# Side-chain swaps in a minibinder against a Ktedonobacteria HTH protein

The target was an HTH cro/C1-type domain-containing protein from Ktedonobacteria.

Target sequence: MCERNKKLTLEQIRTLYHFDIPTLAAQAGVSTRTVYHTLLQKPAYKVDADKILAALSQYIGLQLSFDQVDIVTWEDYLFLWIVRASSEEPQVKESQLLDEFNFVYARDQKHATALAHAWLEHRPHLPHHYFTPCPEGLMIGDISIPGHVKADQ

Starting binder: MSDVERVIEFMEKFDKEDLEKLLKLLKKAKELSEKDERKARDVMGYAKALAMPVLLERYGGEGIKVNEIDFGSLSVEEIEELIEAAERLLKQ

In silico complex, binder last:
């Protein structure tokens, strides 16, 4: 049997314990929209994530921690950024367009720019640079690439 | 230490499922390298994006160096080295 060393998402917890979303939100003191965002692994502020985790723990009768429940926060995560270097503006025909892509996990665009700096300097023939955040991640065929990672260990 | 050696060292830390996914991408990049060099570079970018969360999440500051590796610049010979290493690790 393959070993699994991952946290459970809030949606996975919901399938196990079937908590009521409006009730959880009321107990946490946050909007139902905030709870839905965390179910979809969209970033939340840490203060709201703390409230949701505390309310969830009380709701199901187990002491849960962020080591066990994967709630994405703006404060504790790096997000996937697609860095595109291009020879032309976007309207140029694809057959004449030269593109190269790099991927970095960064807190924001300024951080992503710093991480990609050397890569971009090695490509002076590709002077048009585009930075796109992908906090939800990417699917390449059947391969899922996470949109976020916690790098505080 | 070369970029290839660093990637092989990183592969030693992957579980089997992640390593199998990485191997699929490496093989696709090798296949494309003689037919469509641009697409081969794109696939190597995807390989990097797949590897980074494993290393950043599990190894923090020491794994952060993977952000600096330019997978798209690896030669066909270097990609073949990565494929051979991944296959070896999967058999053990």

All structures and effects on binding described here were predicted by computation, and none was measured.

## Around the target's Ile143

The first step, L50F/R58A, was superior to the starting binder by the score. Both swaps lay in helix 3. Phe50 packed against the target's Ile143 as leucine had, and the binder's Lys24 joined it there, although Asn67 and Asp70 lost hydrogen bonds to the target. Position 58 made no steady contact in either form. The broader ring may have covered the isoleucine better, but neither swap was tested alone. This variant became the parent sequence.

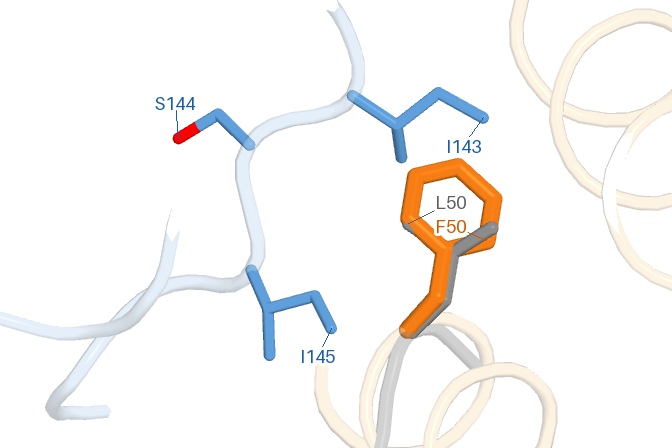
L50F beside the target's Ile143, Ser144 and Ile145, with the old side chain gray, the new one orange and target residues blue. In every panel, a dashed line is a polar contact in that particular model; the text goes by what most predictions agree on, which may be fewer bonds.

A47V/F50Y/N67K was strongly disfavored by the calculation. In the parent sequence, Ala47 had no steady partner, Phe50 lay on the target's Ile143, and Asn67 in helix 4 grazed target residues 103 to 105 and Leu115. The variant could not be placed reliably on the target, so its contacts offered no explanation.

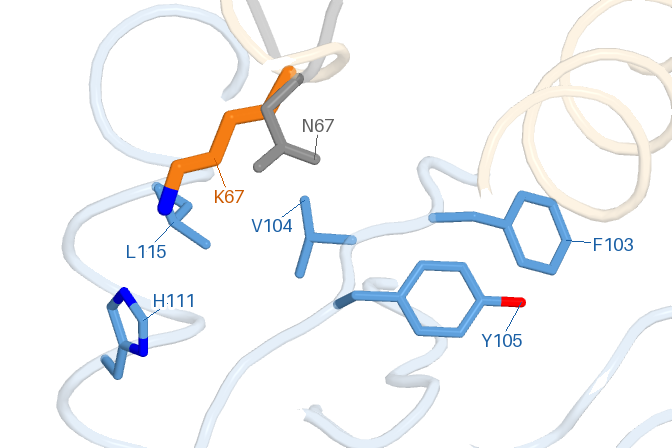
N67K, overlaid on the parent pose, near the target's Phe103, Val104, Tyr105 and Leu115.

K21M/F50Y/E57K was also far inferior by the score. Met21 in helix 2 and Tyr50 both kept contact with the target's Ile143, but the binder's Lys24 lost it. Lys57 gave up the glutamate's faint touch on the target's Val149. Tyr50 had now appeared in two poor variants, suggesting that a hydroxyl was unwelcome in this nonpolar spot, though other swaps accompanied it each time. The parent sequence kept Phe50.

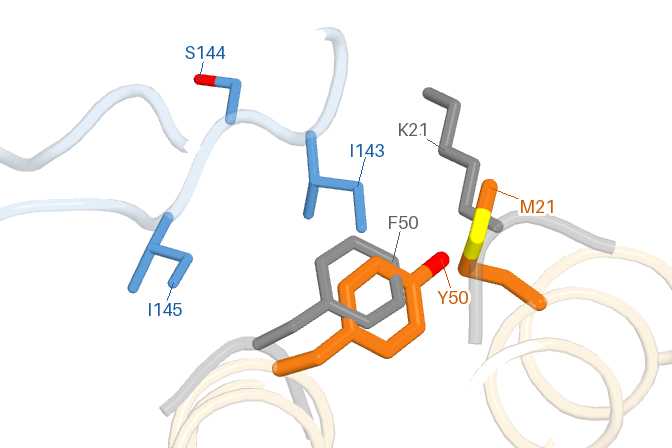
F50Y and K21M beside the target's Ile143, Ser144 and Ile145.

## Helix 3 and its flanks

The next step, P53Y/D70V, was predicted to be harmless, with no clear gain. Tyr53 in helix 3 met the same target residues as proline: Tyr105, Pro146 and Val149. In the binder's loop, Val70 still packed on the target's Trp119 but could not keep the aspartate's salt bridge to Arg123, which took a hydrogen bond from the binder's Ser73 instead. Gains and losses may have cancelled, and neither swap was carried forward.

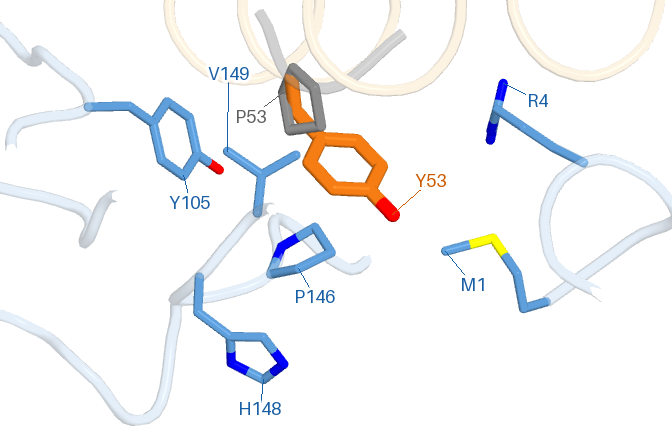
P53Y with the target's Tyr105, Pro146, His148 and Val149.

The calculation heavily disfavored L25Y/Y46F, which yielded no dependable model of the complex. Leu25 in helix 2 had rested on the target's Ile143, and Tyr46 in helix 3 on its Phe103 and Ile140. Added bulk at 25 or the missing hydroxyl at 46 could have been responsible.

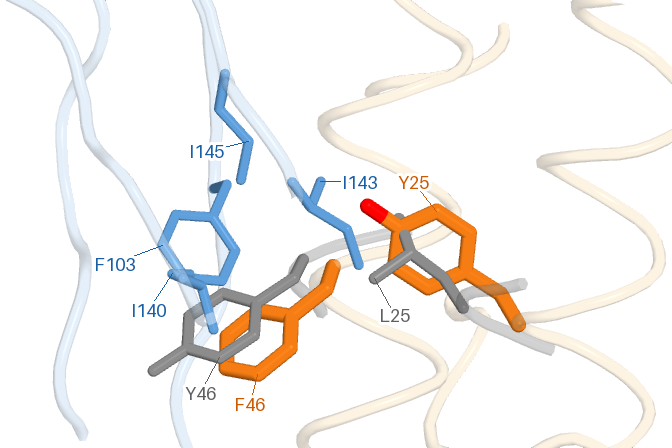
Y46F and L25Y with the target's Phe103, Ile140, Ile143 and Ile145.

Y46E/K48R/E57K was computed to be very unfavorable, and its position on the target was uncertain. It altered the ring at 46, the lysine that hydrogen-bonded to the target's Asn102, and the glutamate beside the target's Val149. Glu46 was a plausible cause, since a carboxylate is costly to bury against nonpolar side chains such as the target's Phe103 and Ile140.

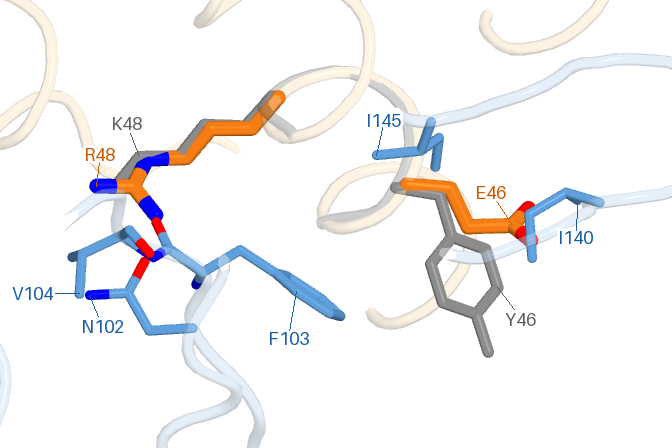
Y46E and K48R, overlaid on the parent pose, near the target's Asn102, Phe103 and Ile140.

Y46I/E62W was predicted to be very harmful. Ile46 preserved nonpolar contact with the target's Ile140 but no longer packed on Phe103, and the binder's Lys24 came off the target's Ile143. New backbone hydrogen bonds from the binder's Lys48 and Asn67 did not make up the difference. Position 62 in helix 4 had no steady target contact before or after.

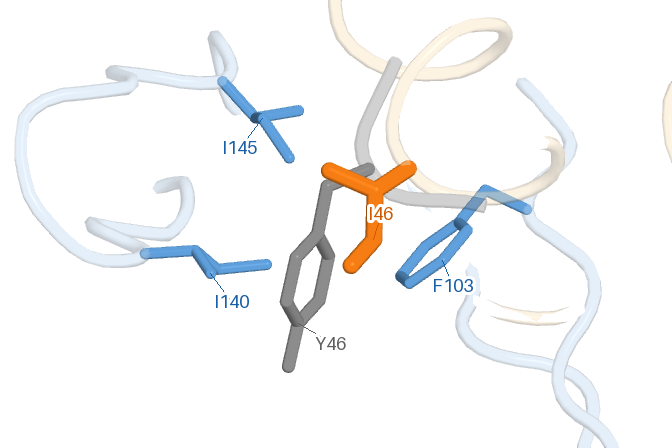
Y46I with the target's Phe103, Ile140 and Ile145.

By the score, L25V/K48I/G61K fell far below the parent sequence. It shortened a side chain lying on the target's Ile143 and removed the amine that bonded to the target's Asn102, a bond no isoleucine side chain can make. Gly61 in helix 4 had lacked a steady partner. With no trustworthy placement of the variant, these losses remained only possible causes.

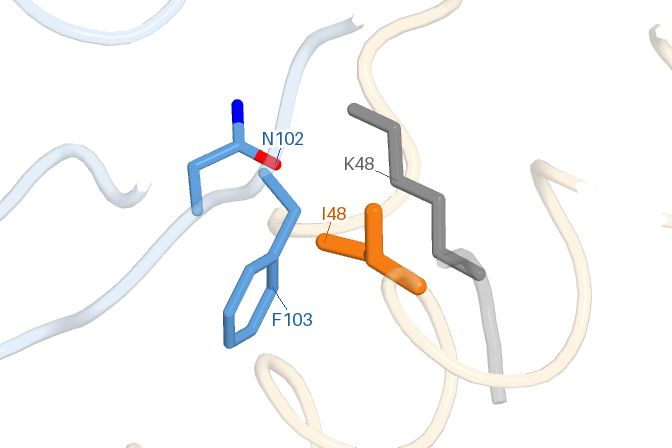
K48I beside the target's Asn102 and Phe103.

R41Q/E62G was computed to be unfavorable. Arg41 in helix 3 had lain against the target's Glu100, which the shorter, neutral glutamine hardly reached, and the binder's Lys24 again left the target's Ile143. A long cation probably suited the acidic neighbor better. Gly62 made no steady contact, but it could have loosened helix 4.

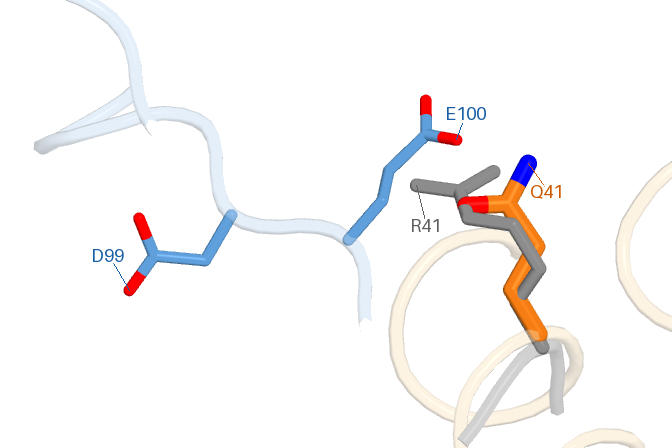
R41Q beside the target's Asp99 and Glu100.

Although both swaps preserved charge, K48R/E57D was inferior by the score. Arg48 kept the hydrogen bond to the target's Asn102 and added one to the backbone of Phe103, while Asp57 lost the light contact with the target's Val149. The contacts did not readily explain the decline, and the extra hydrogen bond was no guarantee of a better design.

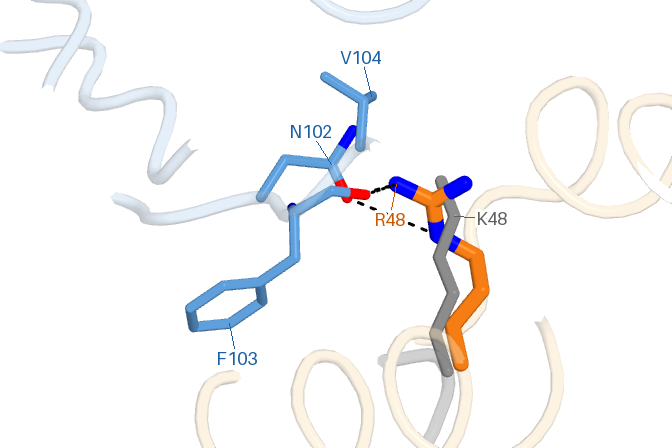
K48R with the target's Asn102, Phe103 and Val104.

The calculation disfavored Y46I/E62D, though less severely than Y46I/E62W. Once more Ile46 held the target's Ile140 and lost Phe103, consistent with a need for an aromatic ring to span both. The two variants differed only at binder position 62, so a residue with no steady target contact affected the size of the penalty, perhaps through the binder's own fold.

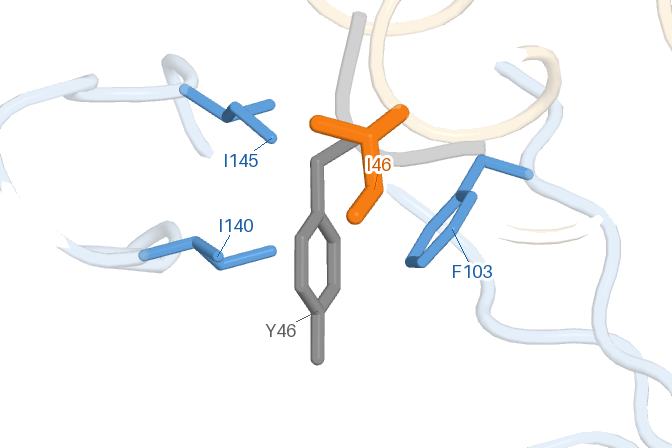
Y46I next to the target's Phe103, Ile140 and Ile145.

E17R/L56V was predicted to be markedly harmful. Val56 in helix 3 still packed on the target's Val149, as leucine had, and position 17 in helix 2 stayed clear of the target. The contacts left the large drop unexplained, although a shorter side chain at 56 or the charge reversal at 17 might have contributed.

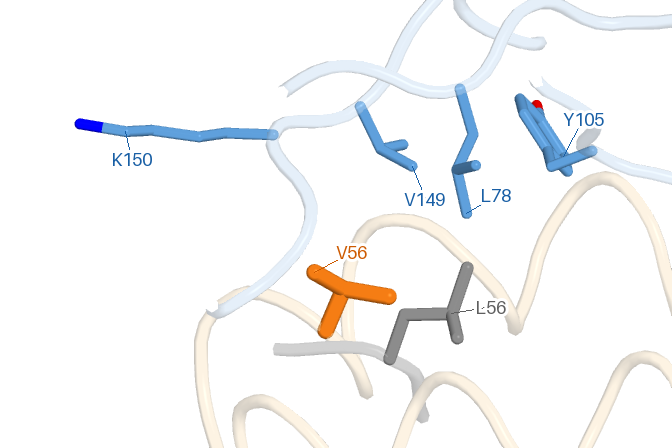
L56V with the target's Leu78, Tyr105 and Val149.

R38Q/Y46D/K48E proved far inferior by the score, with no reliable binding geometry. Arg38 had only brushed the target's Leu97 and Leu98, but the other swaps removed the ring on the target's Phe103 and Ile140 and the hydrogen-bond donor to its Asn102. All three made helix 3 more negative, probably a poor match for a target strand carrying Asp99 and Glu100. The parent sequence was still the one from the first step.

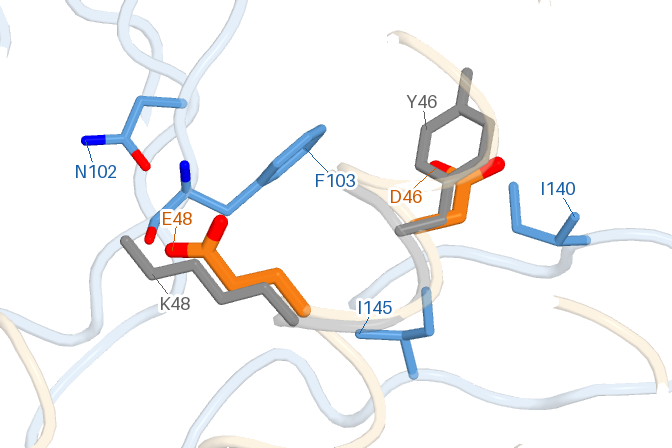
Y46D and K48E, overlaid on the parent pose, near the target's Asn102, Phe103 and Ile140.

## From the target's Val149 loop to its Phe103 strand

L56I/E57R was favored by the calculation. Ile56 kept the packing on the target's Val149, and Arg57 lightly touched both Val149 and Gln153. The binder's Met52 also gained contact with the target's Val104. Isoleucine retained leucine's size with a different shape, while arginine offered more reach toward the target's C-terminal loop. Either could have helped, and both entered the parent sequence.

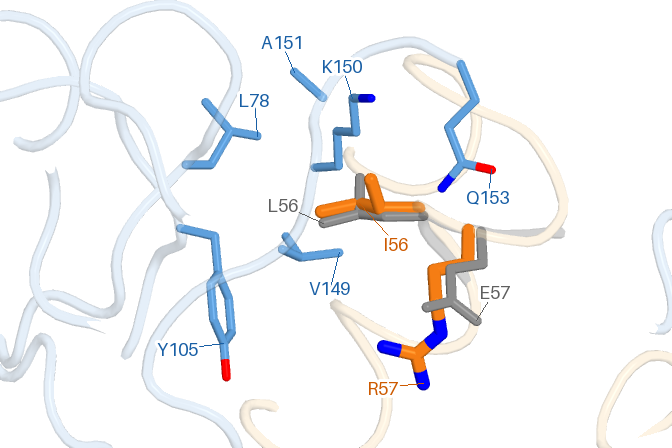
L56I and E57R with the target's Leu78, Tyr105, Val149 and Gln153.

Against this new parent sequence, K24I/Y46F/D70A was computed to be unfavorable. Phe46 packed more widely than tyrosine, on the target's Phe103, Leu138, Ile140 and Ile145. However, Ile24 kept only the contact with the target's Ile143 and lost the salt bridge to Asp142, while Ala70 lost the one to the target's Arg123. The binder's Arg41 also left the target's Glu100. Losing these charged partners may have outweighed the added packing.

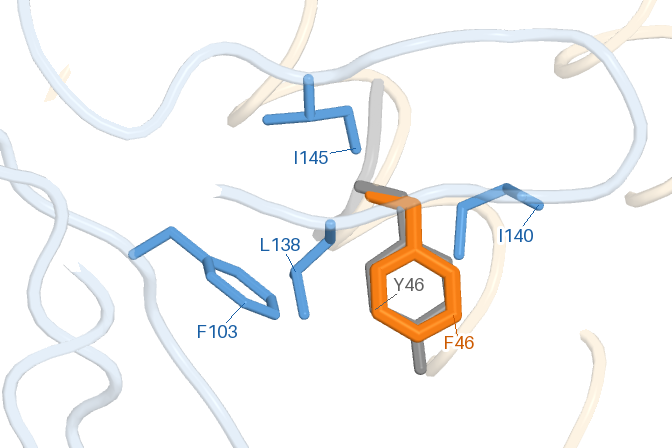
Y46F with the target's Phe103, Leu138, Ile140 and Ile145.

K21E/A49M was strongly disfavored by the calculation, and the variant had no convincing placement. Ala49 in helix 3 had sat against the target's Phe103 and Ile145, its backbone hydrogen-bonded to Tyr105, so methionine may have been too large for the space. Lys21 had packed on the target's Ile143, and a glutamate there might have been repelled by neighboring Asp142.

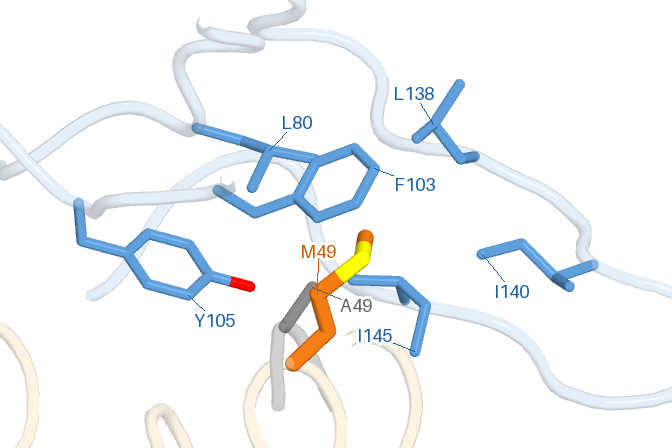
A49M among the target's Phe103, Tyr105, Ile140 and Ile145.

The score placed R41H/I56Y as far inferior to the parent sequence. His41 still lay against the target's Glu100, and Tyr56 reached the target's Leu78 as well as Val149, so no lost contact accounted for the result. Histidine's weaker charge or an awkward fit of the tyrosine ring could have been at fault.

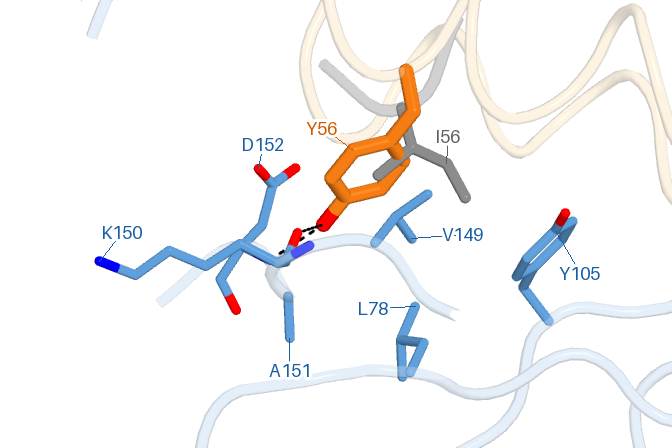
I56Y with the target's Leu78, Tyr105 and Val149.

G45M/A58R/Q92E was predicted to be helpful. Gly45 in helix 3 had scarcely touched the target's Phe103, whereas Met45 packed against Phe101, Asn102, Phe103 and Trp119. The binder's Lys48 gained a hydrogen bond to the backbone of the target's Phe103, and Ile56 extended its packing to the target's Leu78 and Tyr105. Neither position 58, now arginine again, nor the terminal position 92 made steady contact. A flexible nonpolar chain filling space among aromatic rings was the likeliest explanation, though it was not isolated. All three swaps were kept.

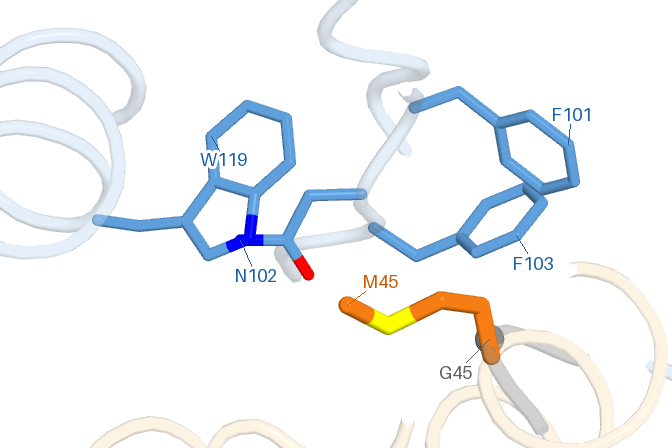
G45M with the target's Phe101, Asn102, Phe103 and Trp119.

## The interface as a whole

That step produced the best design, G45M/L50F/L56I/E57R/Q92E relative to the start. It was far superior to the starting binder by the score, and its interface was modelled with confidence.

Final binder: MSDVERVIEFMEKFDKEDLEKLLKLLKKAKELSEKDERKARDVMMYAKAFAMPVLIRRYGGEGIKVNEIDFGSLSVEEIEELIEAAERLLKE

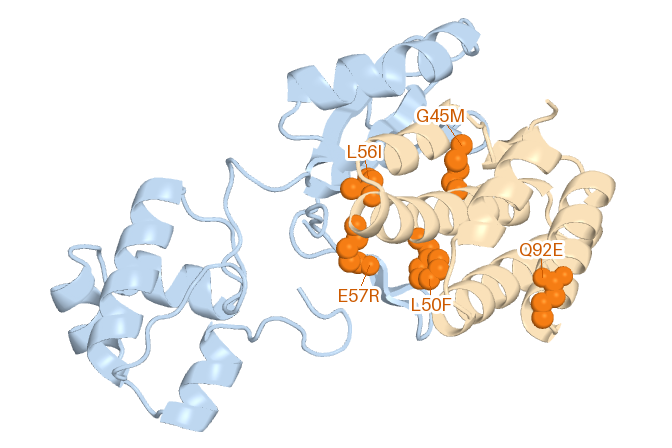
The final complex, with the target pale blue, the binder pale orange and side chains that differ from the start as orange spheres.

The predictions favored a nonpolar face on binder helix 3: methionine at 45 against the target's Phe101, Phe103 and Trp119, tyrosine at 46 spanning Phe103 and Ile140, and a small alanine at 49 against Phe103 and Ile145. The binder's Met52, Pro53 and a mid-sized aliphatic residue, Ile56, covered the target's Tyr105 and Val149. Phe50 shared the target's Ile143 with Lys21, Lys24 and Leu25 of helix 2.

Around this core, the favored pairings were the binder's Lys24 with the target's Asp142, Arg41 with Glu100, Lys48 with Asn102, and Arg57 with Val149 and Asp152. The binder's Asp70 paired with the target's Arg123, though that bridge appeared dispensable in one variant.

The predictions argued against acidic or aliphatic residues at binder position 46, tyrosine at 50, bulk at 49, valine or tyrosine at 56, and replacing Leu25, Arg41 or Lys48. Because every step combined swaps, each of these preferences remained an inference.